# Replacements in a nanobody designed against a GntR family regulator

The target is a GntR family transcriptional regulator from Bacillales: MIKRVQFDNRNLYERVYIYLRDKIVLNQLPPGSRINYEELIEELGVSKTPLRDAINRLQQEGLIEVKPRSGTFVSIPKVKDIIEIYDVRKALESQAVQLASQRIPKIELESLLREAEHAEAEIKNGNVESFFQADRRLHRTIIQYSDNRRLITFMNTLELQIKWFGIIIAKNSDRPLQANDMHKRFLIAMYNSKIDEAKKLMEEHIEEIKLYTVADYS

The starting nanobody, numbered sequentially along its chain, is: QVQLQESGGGLVQPGGSLRLSCAASGFTFNFYIMGWFRQAPGKEREFVAASLSYIGKTNYADSVKGRFTISTDNAKNTVYLQMNSLNSGDTAVYYCAASEKLGIELFRKGEEAYWGQGTQVTVSS

In silico complex, binder last:
Amino acid sequence: MIKRVQFDNRNLYERVYIYLRDKIVLNQLPPGSRINYEELIEELGVSKTPLRDAINRLQQEGLIEVKPRSGTFVSIPKVKDIIEIYDVRKALESQAVQLASQRIPKIELESLLREAEHAEAEIKNGNVESFFQADRRLHRTIIQYSDNRRLITFMNTLELQIKWFGIIIAKNSDRPLQANDMHKRFLIAMYNSKIDEAKKLMEEHIEEIKLYTVADYS
Amino acid sequence: QVQLQESGGGLVQPGGSLRLSCAASGFTFNFYIMGWFRQAPGKEREFVAASLSYIGKTNYADSVKGRFTISTDNAKNTVYLQMNSLNSGDTAVYYCAASEKLGIELFRKGEEAYWGQGTQVTVSS
């Protein structure tokens, strides 16, 4: 039997998927935007098959909604889904603080704190990019140092939507500064081995983000 | 299945008050943006008020601020519109609306919403 490996089709599918996913998650295709198949086929130089497969995957991930006879659209987040994801996030990241406090080196906490201090200066100068980079690294680092494979895996399944929600709500200039202040506070608590305080501050931080996400999305 | 049923409409004199109710079923009430729209004869449907009870946030059209109050009873899955100091410009069919989608501006445009059948409010001198 002669069966060839289909490297090119799989590579095209994955590249189309990443391209669309990133445009959606980075809010370059805002919630409710129409997805134009023919423009994408022409722009990306791909056939219908890899595009359809990428869209199907994005639909299963909740980033795209296909409305029969109306078209294909970037999803609009549901209030309930945001609340549920942040409630789970709060429980898991609080536990990650507990576990990571036994493993995270002080030099790593110092590095995260320096990044938060740099982000504060950049926010005050009108630049929020450093804050989003510091925020992602801080949360990811604590989760990784939990050394709990199940916790890390569960958080990975939520990471895409958490990133998406964070970017679409980043319109209020006071929000990044307030969140960054919380980062510094719980990092200092971890550094000083005040673990119960650090867990409580992480829970407050995530609860605050949840409420702002629901309130300030426009 | 989302179902919305308005009640409490009627005839009222200028300066009077009226309270509209909307009973909701088929969904978790406090996770929805709930609100009221109205449509006068020959006019487009317009936004009146909205509430997201989970965070206690409300929004009002400028034309009704200070006169109308939206409130909720989560135990009864009911949203209310208390209308005070009514004038002839408030005469319309009032519709209850619900949306599970994030976005007060999307809701104000009446997009992605479920609708009730409407209740008539008439302000006559």

All structures and binding changes here are computed predictions, not measurements.

## Trial 1: tyrosine in place of Lys101, valine in place of Leu102

Binder Lys101 forms a salt bridge with target Glu65 and touches Ile76. Binder Leu102 contacts target Val79, Ile82, Val214 and Tyr217, and its backbone hydrogen-bonds to Pro77. Do these replacements improve affinity?

No, predicted affinity is steady, and the parent sequence stays. Tyrosine trades the salt bridge for contact with target Lys78, while valine gains packing against Pro77 but loses Val214. Gains and losses may cancel.

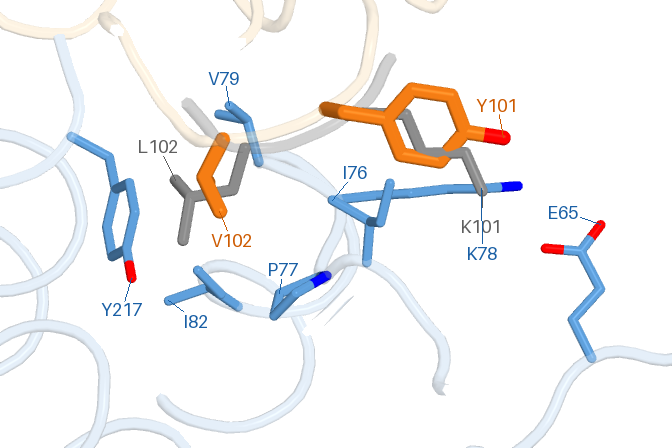
Binder Tyr101 and Val102 near target Glu65, Ile76 and Val79, with old side chains gray, new ones orange and target residues blue. These views use one predicted model apiece and draw its polar contacts as dashes; the text follows the consensus of the predictions, so the two can differ.

## Trial 2: proline in place of Phe31, valine in place of Ile55, tyrosine in place of Lys101

Binder Phe31 touches target Lys80 and Ile83, Ile55 meets target Val214 and Ala215, and Lys101 engages target Glu65 and Ile76. Were the binder to carry these replacements, how would it fare?

Likely far worse than the parent sequence. No reliable bound arrangement emerges. Proline restricts the backbone and may distort CDR1, though its effect is not isolated.

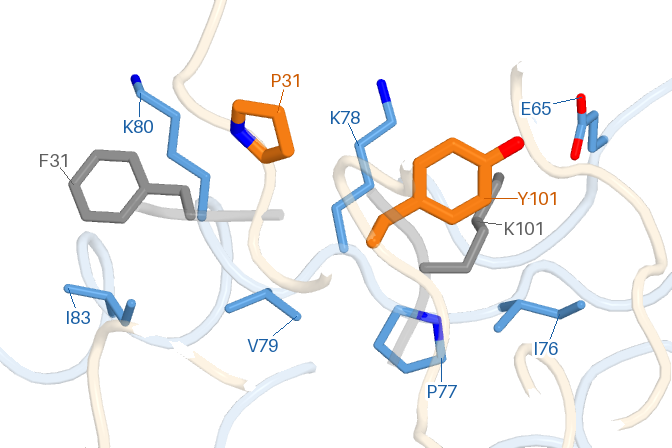
Binder Pro31 and Tyr101 overlaid on the parent's pose, near target Ile76, Lys80 and Ile83.

## Trial 3: valine in place of both Leu102 and Gly103

Binder Leu102 sits among target Val79, Ile82, Val214 and Tyr217, while Gly103 only grazes that tyrosine. True or false: this variant and the parent sequence bind about equally?

False; the variant is predicted to bind better and becomes the parent sequence. Val102 keeps those contacts and adds packing against target Pro77, while Val103 meets target Ile76 and Tyr217. Binder Lys57 gains a hydrogen bond to target Ser218. Filling the space beside glycine plausibly helps, but either valine could contribute.

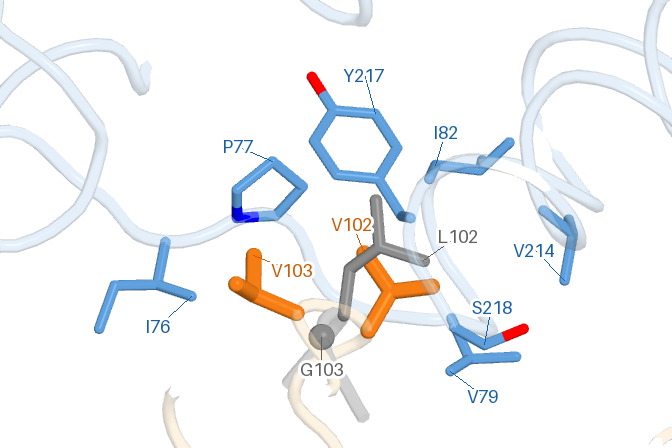
Binder Val102 and Val103 among target Ile76, Pro77, Val79 and Tyr217.

## Trial 4: methionine in place of Phe31, arginine in place of Lys57, threonine in place of Val103

Binder Phe31 touches target Lys80 and Ile83, Lys57 hydrogen-bonds to the target backbone at Ala215 and Ser218, and Val103 meets target Ile76 and Tyr217. How does this variant bind compared with the parent sequence?

It is predicted to bind far more weakly. Its placement is uncertain, so contacts cannot explain the drop.

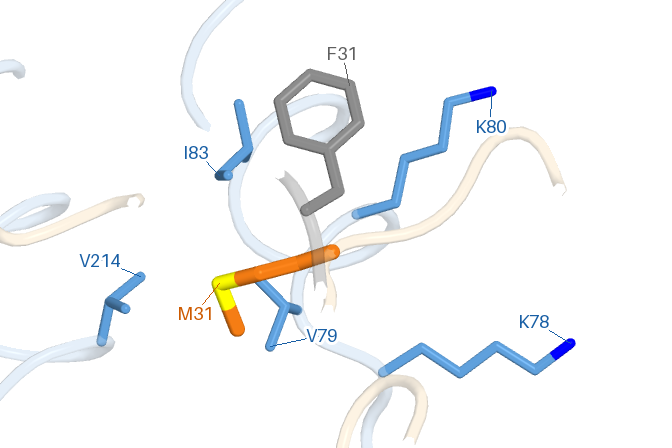
Binder Met31 overlaid on the parent's pose, near target Val79, Lys80 and Ile83.

## Trial 5: leucine in place of Phe31, valine in place of Ile55

Binder Phe31, in CDR1, rests against target Lys80 and Ile83, and Ile55, in CDR2, against target Val214 and Ala215. Is this pair an upgrade?

Yes, it is a predicted upgrade, and both replacements carry forward. The old contacts remain, with Leu31 adding target Val79 and Val55 adding target Leu211. Smaller hydrophobic side chains may settle more closely against these helices.

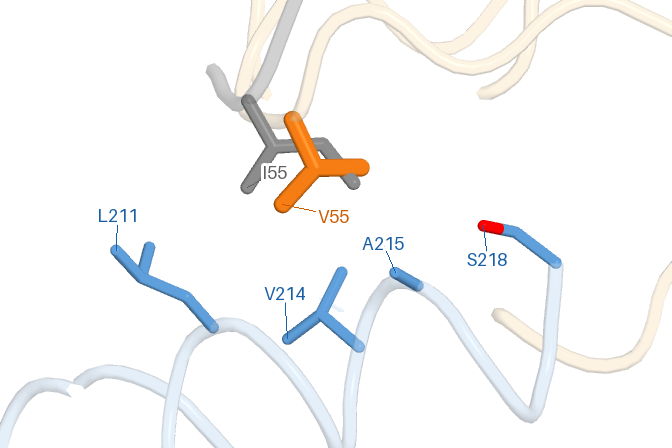
Binder Val55 beside target Leu211, Val214 and Ala215.

## Trial 6: tyrosine in place of Leu52, leucine in place of Val102

Binder Leu52 touches target Val79, and Val102 occupies a pocket of target Pro77, Val79, Ile82, Val214 and Tyr217. Can you tell whether these replacements improve affinity?

Predicted affinity drops sharply, and no convincing complex forms. Leu102 was accommodated in the starting design, so crowding by the larger Tyr52 is a reasonable suspicion.

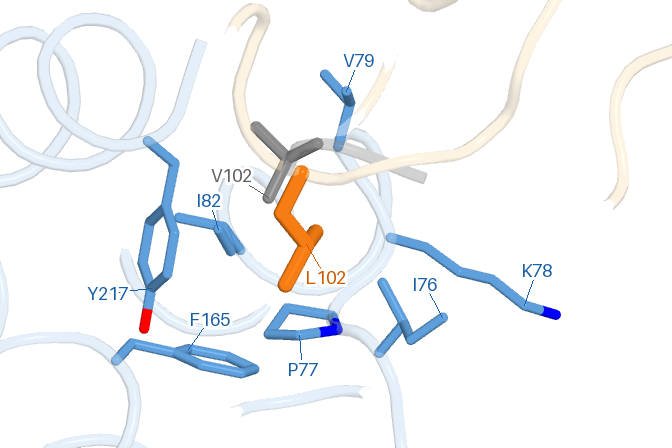
Binder Leu102 overlaid on the parent's pose, near target Val79, Ile82 and Tyr217.

## Trial 7: histidine in place of Glu100, alanine in place of Val102, isoleucine in place of Leu106

In the binder's CDR3, Glu100 forms a salt bridge with target Lys78, Val102 fills the pocket, and Leu106 touches target Ile76. How would a binder carrying these replacements fare?

Likely far worse, with no dependable placement on the target. Removing the negative charge and underfilling the pocket could both contribute.

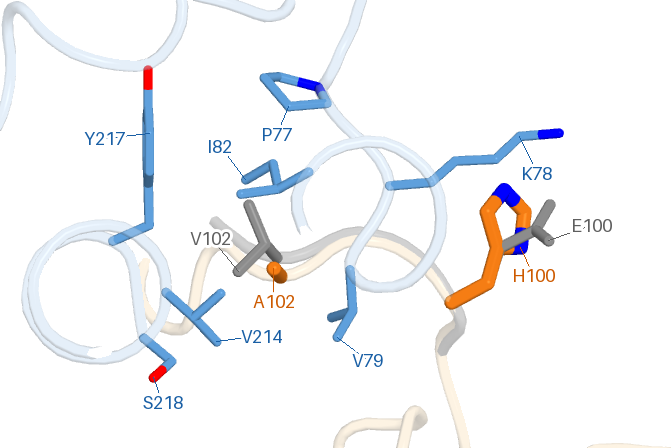
Binder His100 and Ala102 overlaid on the parent's pose, near target Lys78, Val79 and Ile82.

## Trial 8: glutamine in place of Tyr54, isoleucine in place of Val102

Binder Tyr54 lies against target Ile83 and Leu211 and hydrogen-bonds to Lys210, while binder Val102 holds the pocket. True or false: binding stays about the same?

False; predicted binding is far worse, and the complex is poorly defined. Glutamine lacks the ring's broad surface, and isoleucine may fit the pocket badly.

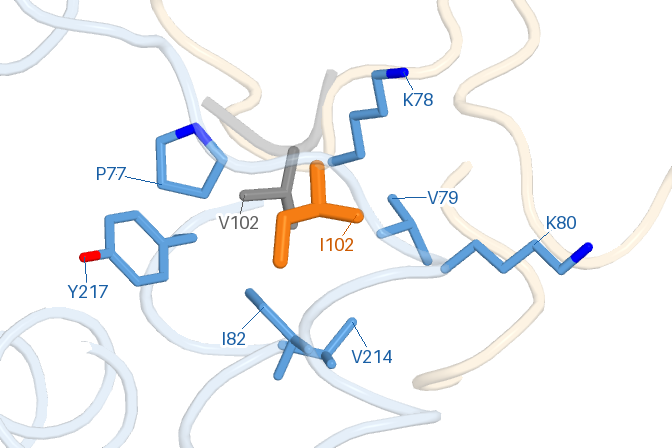
Binder Ile102 overlaid on the parent's pose, among target Val79, Ile82, Val214 and Tyr217.

## Trial 9: proline in place of Leu31, tyrosine in place of Lys101

Binder Leu31 contacts target Val79, Lys80 and Ile83, and Lys101 now lies against target Ile76 and Lys78. How does this variant compare with the parent sequence?

It is expected to bind far more weakly, and its contacts are uncertain. Tyr101 was tolerated in trial 1, which points toward proline disturbing CDR1.

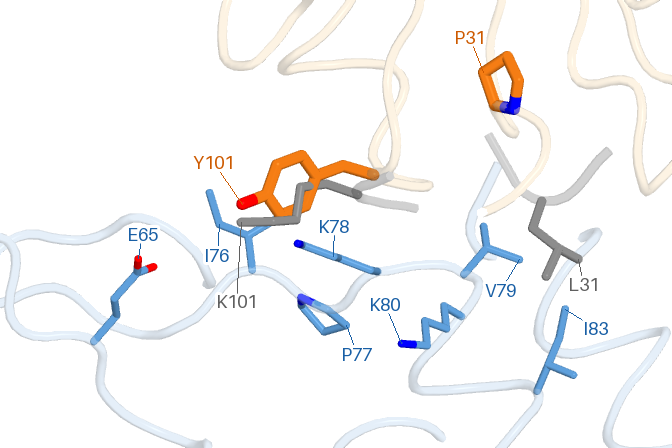
Binder Pro31 and Tyr101 with target Ile76, Lys78 and Ile83.

## Trial 10: tryptophan in place of both Leu31 and Tyr54, leucine in place of Lys101

Binder Leu31 and Tyr54 share target Ile83, Tyr54 hydrogen-bonds to target Lys210, and Lys101 touches target Ile76 and Lys78. Is this an upgrade?

No, it is a large predicted downgrade, without a credible bound structure. Two bulky rings may overcrowd the surface around target Ile83.

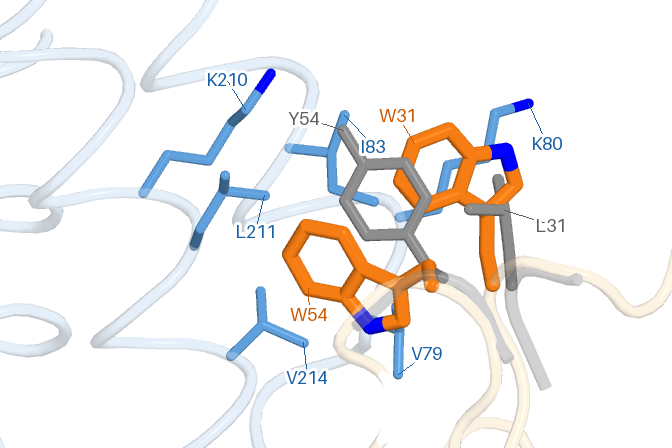
Binder Trp31 and Trp54 overlaid on the parent's pose, near target Ile83, Lys210 and Leu211.

## Trial 11: threonine in place of Leu31, tyrosine in place of Lys101, leucine in place of Glu112

Binder Leu31 touches target Val79, Lys80 and Ile83, Lys101 meets target Ile76 and Lys78, and Glu112 forms a salt bridge with target Lys67. Does affinity improve?

No, modelled affinity is steady, and the parent sequence stays. Thr31 keeps target Val79 and Ile83, Tyr101 keeps both partners, and Leu112 loses the bridge but still touches target Ile76. That bridge may be dispensable, or its loss offset.

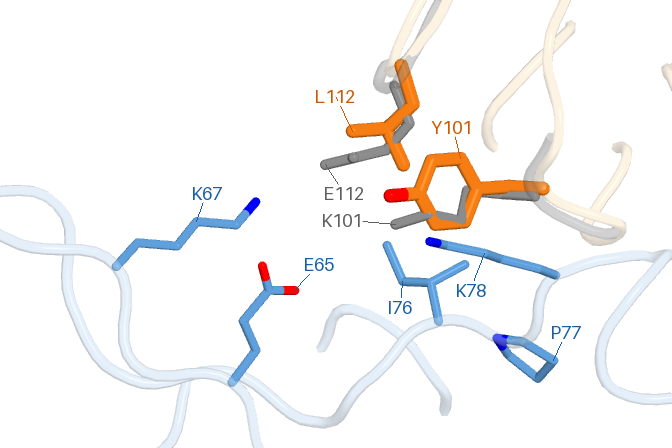
Binder Tyr101 and Leu112 near target Lys67, Ile76 and Lys78.

## Trial 12: leucine in place of Ile33, threonine in place of Val55

Binder Ile33 only brushes target Ser218, while Val55 sits against target Leu211, Val214 and Ala215. Were both replaced, how would the binder fare?

Likely far worse. Leu33 remains peripheral, Thr55 loses target Leu211, and binder Val102 loses target Ile82 and Val214. A hydroxyl on this hydrophobic patch may unsettle the fit, although Leu33 could also shift the loops.

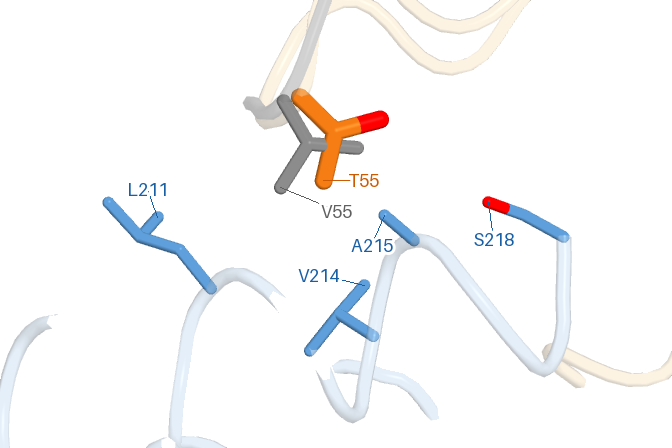
Binder Thr55 with target Leu211, Val214 and Ala215.

## Trial 13: phenylalanine in place of Leu52, threonine in place of Lys101

Binder Leu52 contacts target Val79, and Lys101 contacts target Ile76 and Lys78. True or false: the variant matches the parent sequence in binding?

False; computed binding is far worse, with no trustworthy placement. A ring at position 52 may again be too bulky, though shortening residue 101 could also matter.

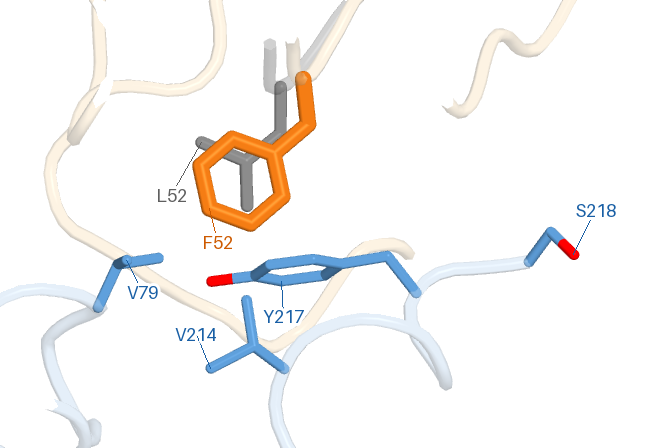
Binder Phe52 with target Val79, Val214 and Ser218.

## Trial 14: isoleucine in place of Phe29, valine in place of Leu31, tyrosine in place of Lys101

Binder Phe29 makes no lasting target contact, Leu31 touches target Val79, Lys80 and Ile83, and Lys101 meets target Ile76 and Lys78. How does this variant bind relative to the parent sequence?

It is predicted to bind more tightly, and all three replacements carry forward. Ile29 stays off the interface, Val31 keeps only target Ile83, and Tyr101 keeps both partners. Binder Tyr54 gains packing against target Lys210, but it also did so in trial 11, so the contacts leave this gain unexplained.

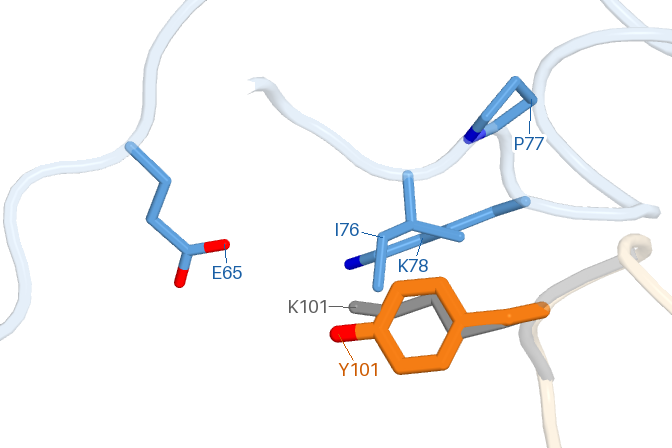
Binder Tyr101 beside target Ile76 and Lys78.

## Trial 15: arginine in place of Leu52, isoleucine in place of Val102

Binder Leu52 now touches target Val79 and Ser218, and Val102 fills the neighboring pocket. Are these replacements an upgrade?

No, they are a steep predicted downgrade, leaving the binding mode unresolved. Arginine brings bulk and charge to a nonpolar spot, while Ile102 also accompanied the drop in trial 8. Either could be responsible.

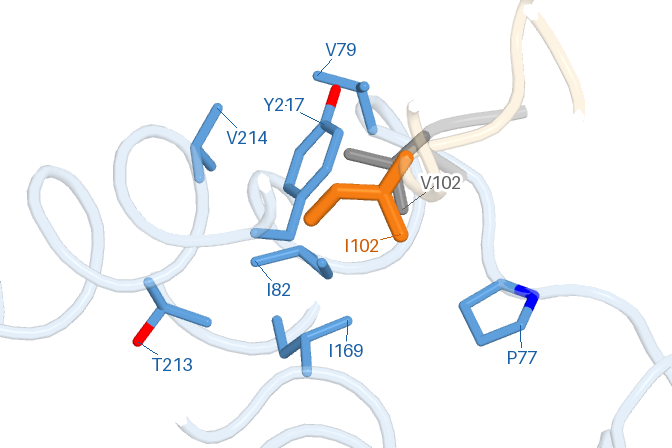
Binder Ile102 with target Val79, Ile82, Val214 and Tyr217.

## Trial 16: phenylalanine in place of Ile33, proline in place of Ile104

Binder Ile33 grazes target Ser218. Binder Ile104 rests against that serine and shares a backbone hydrogen bond with target Tyr217. Would you say these replacements improve affinity?

No, predicted affinity falls greatly. Phe33 finds no consistent partner, and Pro104 touches target Tyr217 without the hydrogen bond. Binder Lys57 also loses its bond to target Ser218. Proline's lack of a backbone NH may disrupt this pairing.

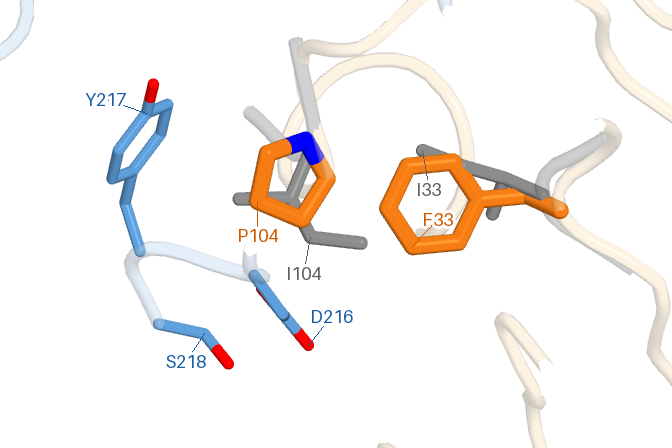
Binder Pro104 and Phe33 with target Asp216, Tyr217 and Ser218.

## Trial 17: isoleucine in place of Val31, aspartate in place of Tyr101

Binder Val31 touches target Ile83, and Tyr101 lies against target Ile76 and Lys78. How would the binder fare with this pair?

Likely far worse than the parent sequence. Ile31 adds target Lys80, but Asp101 loses target Lys78, and binder Tyr54 and Glu112 lose some packing. Despite its complementary charge, aspartate may be too short and polar to cover this surface.

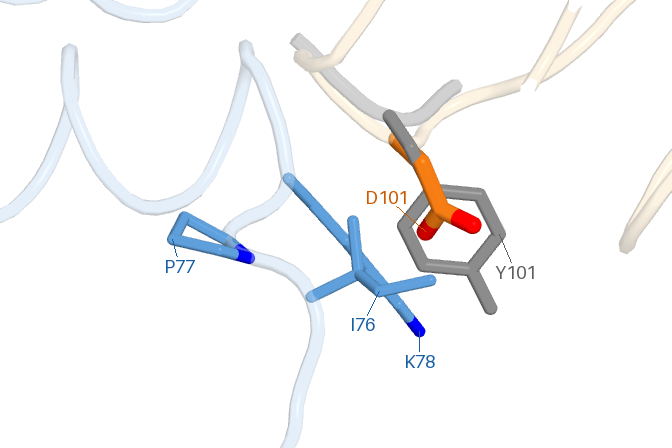
Binder Asp101 with target Ile76, Pro77 and Lys78.

## What this target wants from a binder

The best design combines trials 3, 5 and 14 and is predicted to bind far better than the start: QVQLQESGGGLVQPGGSLRLSCAASGFTINVYIMGWFRQAPGKEREFVAASLSYVGKTNYADSVKGRFTISTDNAKNTVYLQMNSLNSGDTAVYYCAASEYVVIELFRKGEEAYWGQGTQVTVSS

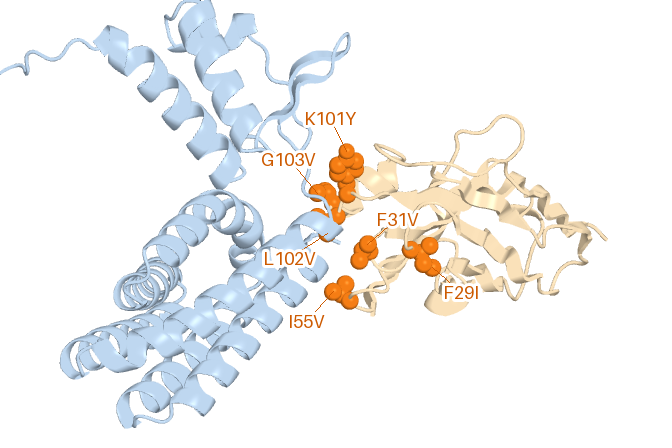
The final complex, with the target pale blue, the binder pale orange and side chains changed from the start as orange spheres.

The predictions favor a CDR3 that pairs its backbone with the target's: binder Glu100 with target Val79, Val102 with target Pro77 and Ser218, and Ile104 with target Tyr217. Valine suits both the pocket position, 102, and its neighbor 103. Glutamate at 100 complements target Lys78, while tyrosine or lysine at 101 spans target Ile76 and Lys78.

Against the target's helices, they favor leucine at binder position 52, valine at 55 and a modest side chain such as valine or leucine at 31. Binder Tyr54 supplies a ring and a hydrogen bond to target Lys210, and binder Lys57 bonds to the target backbone.

Because replacements came in groups, the cautions are inferences. The predictions argue against proline at binder positions 31 and 104, bulky or charged residues at 52, paired tryptophans at 31 and 54, resizing Val102, and short polar side chains at 55, 101 and 103.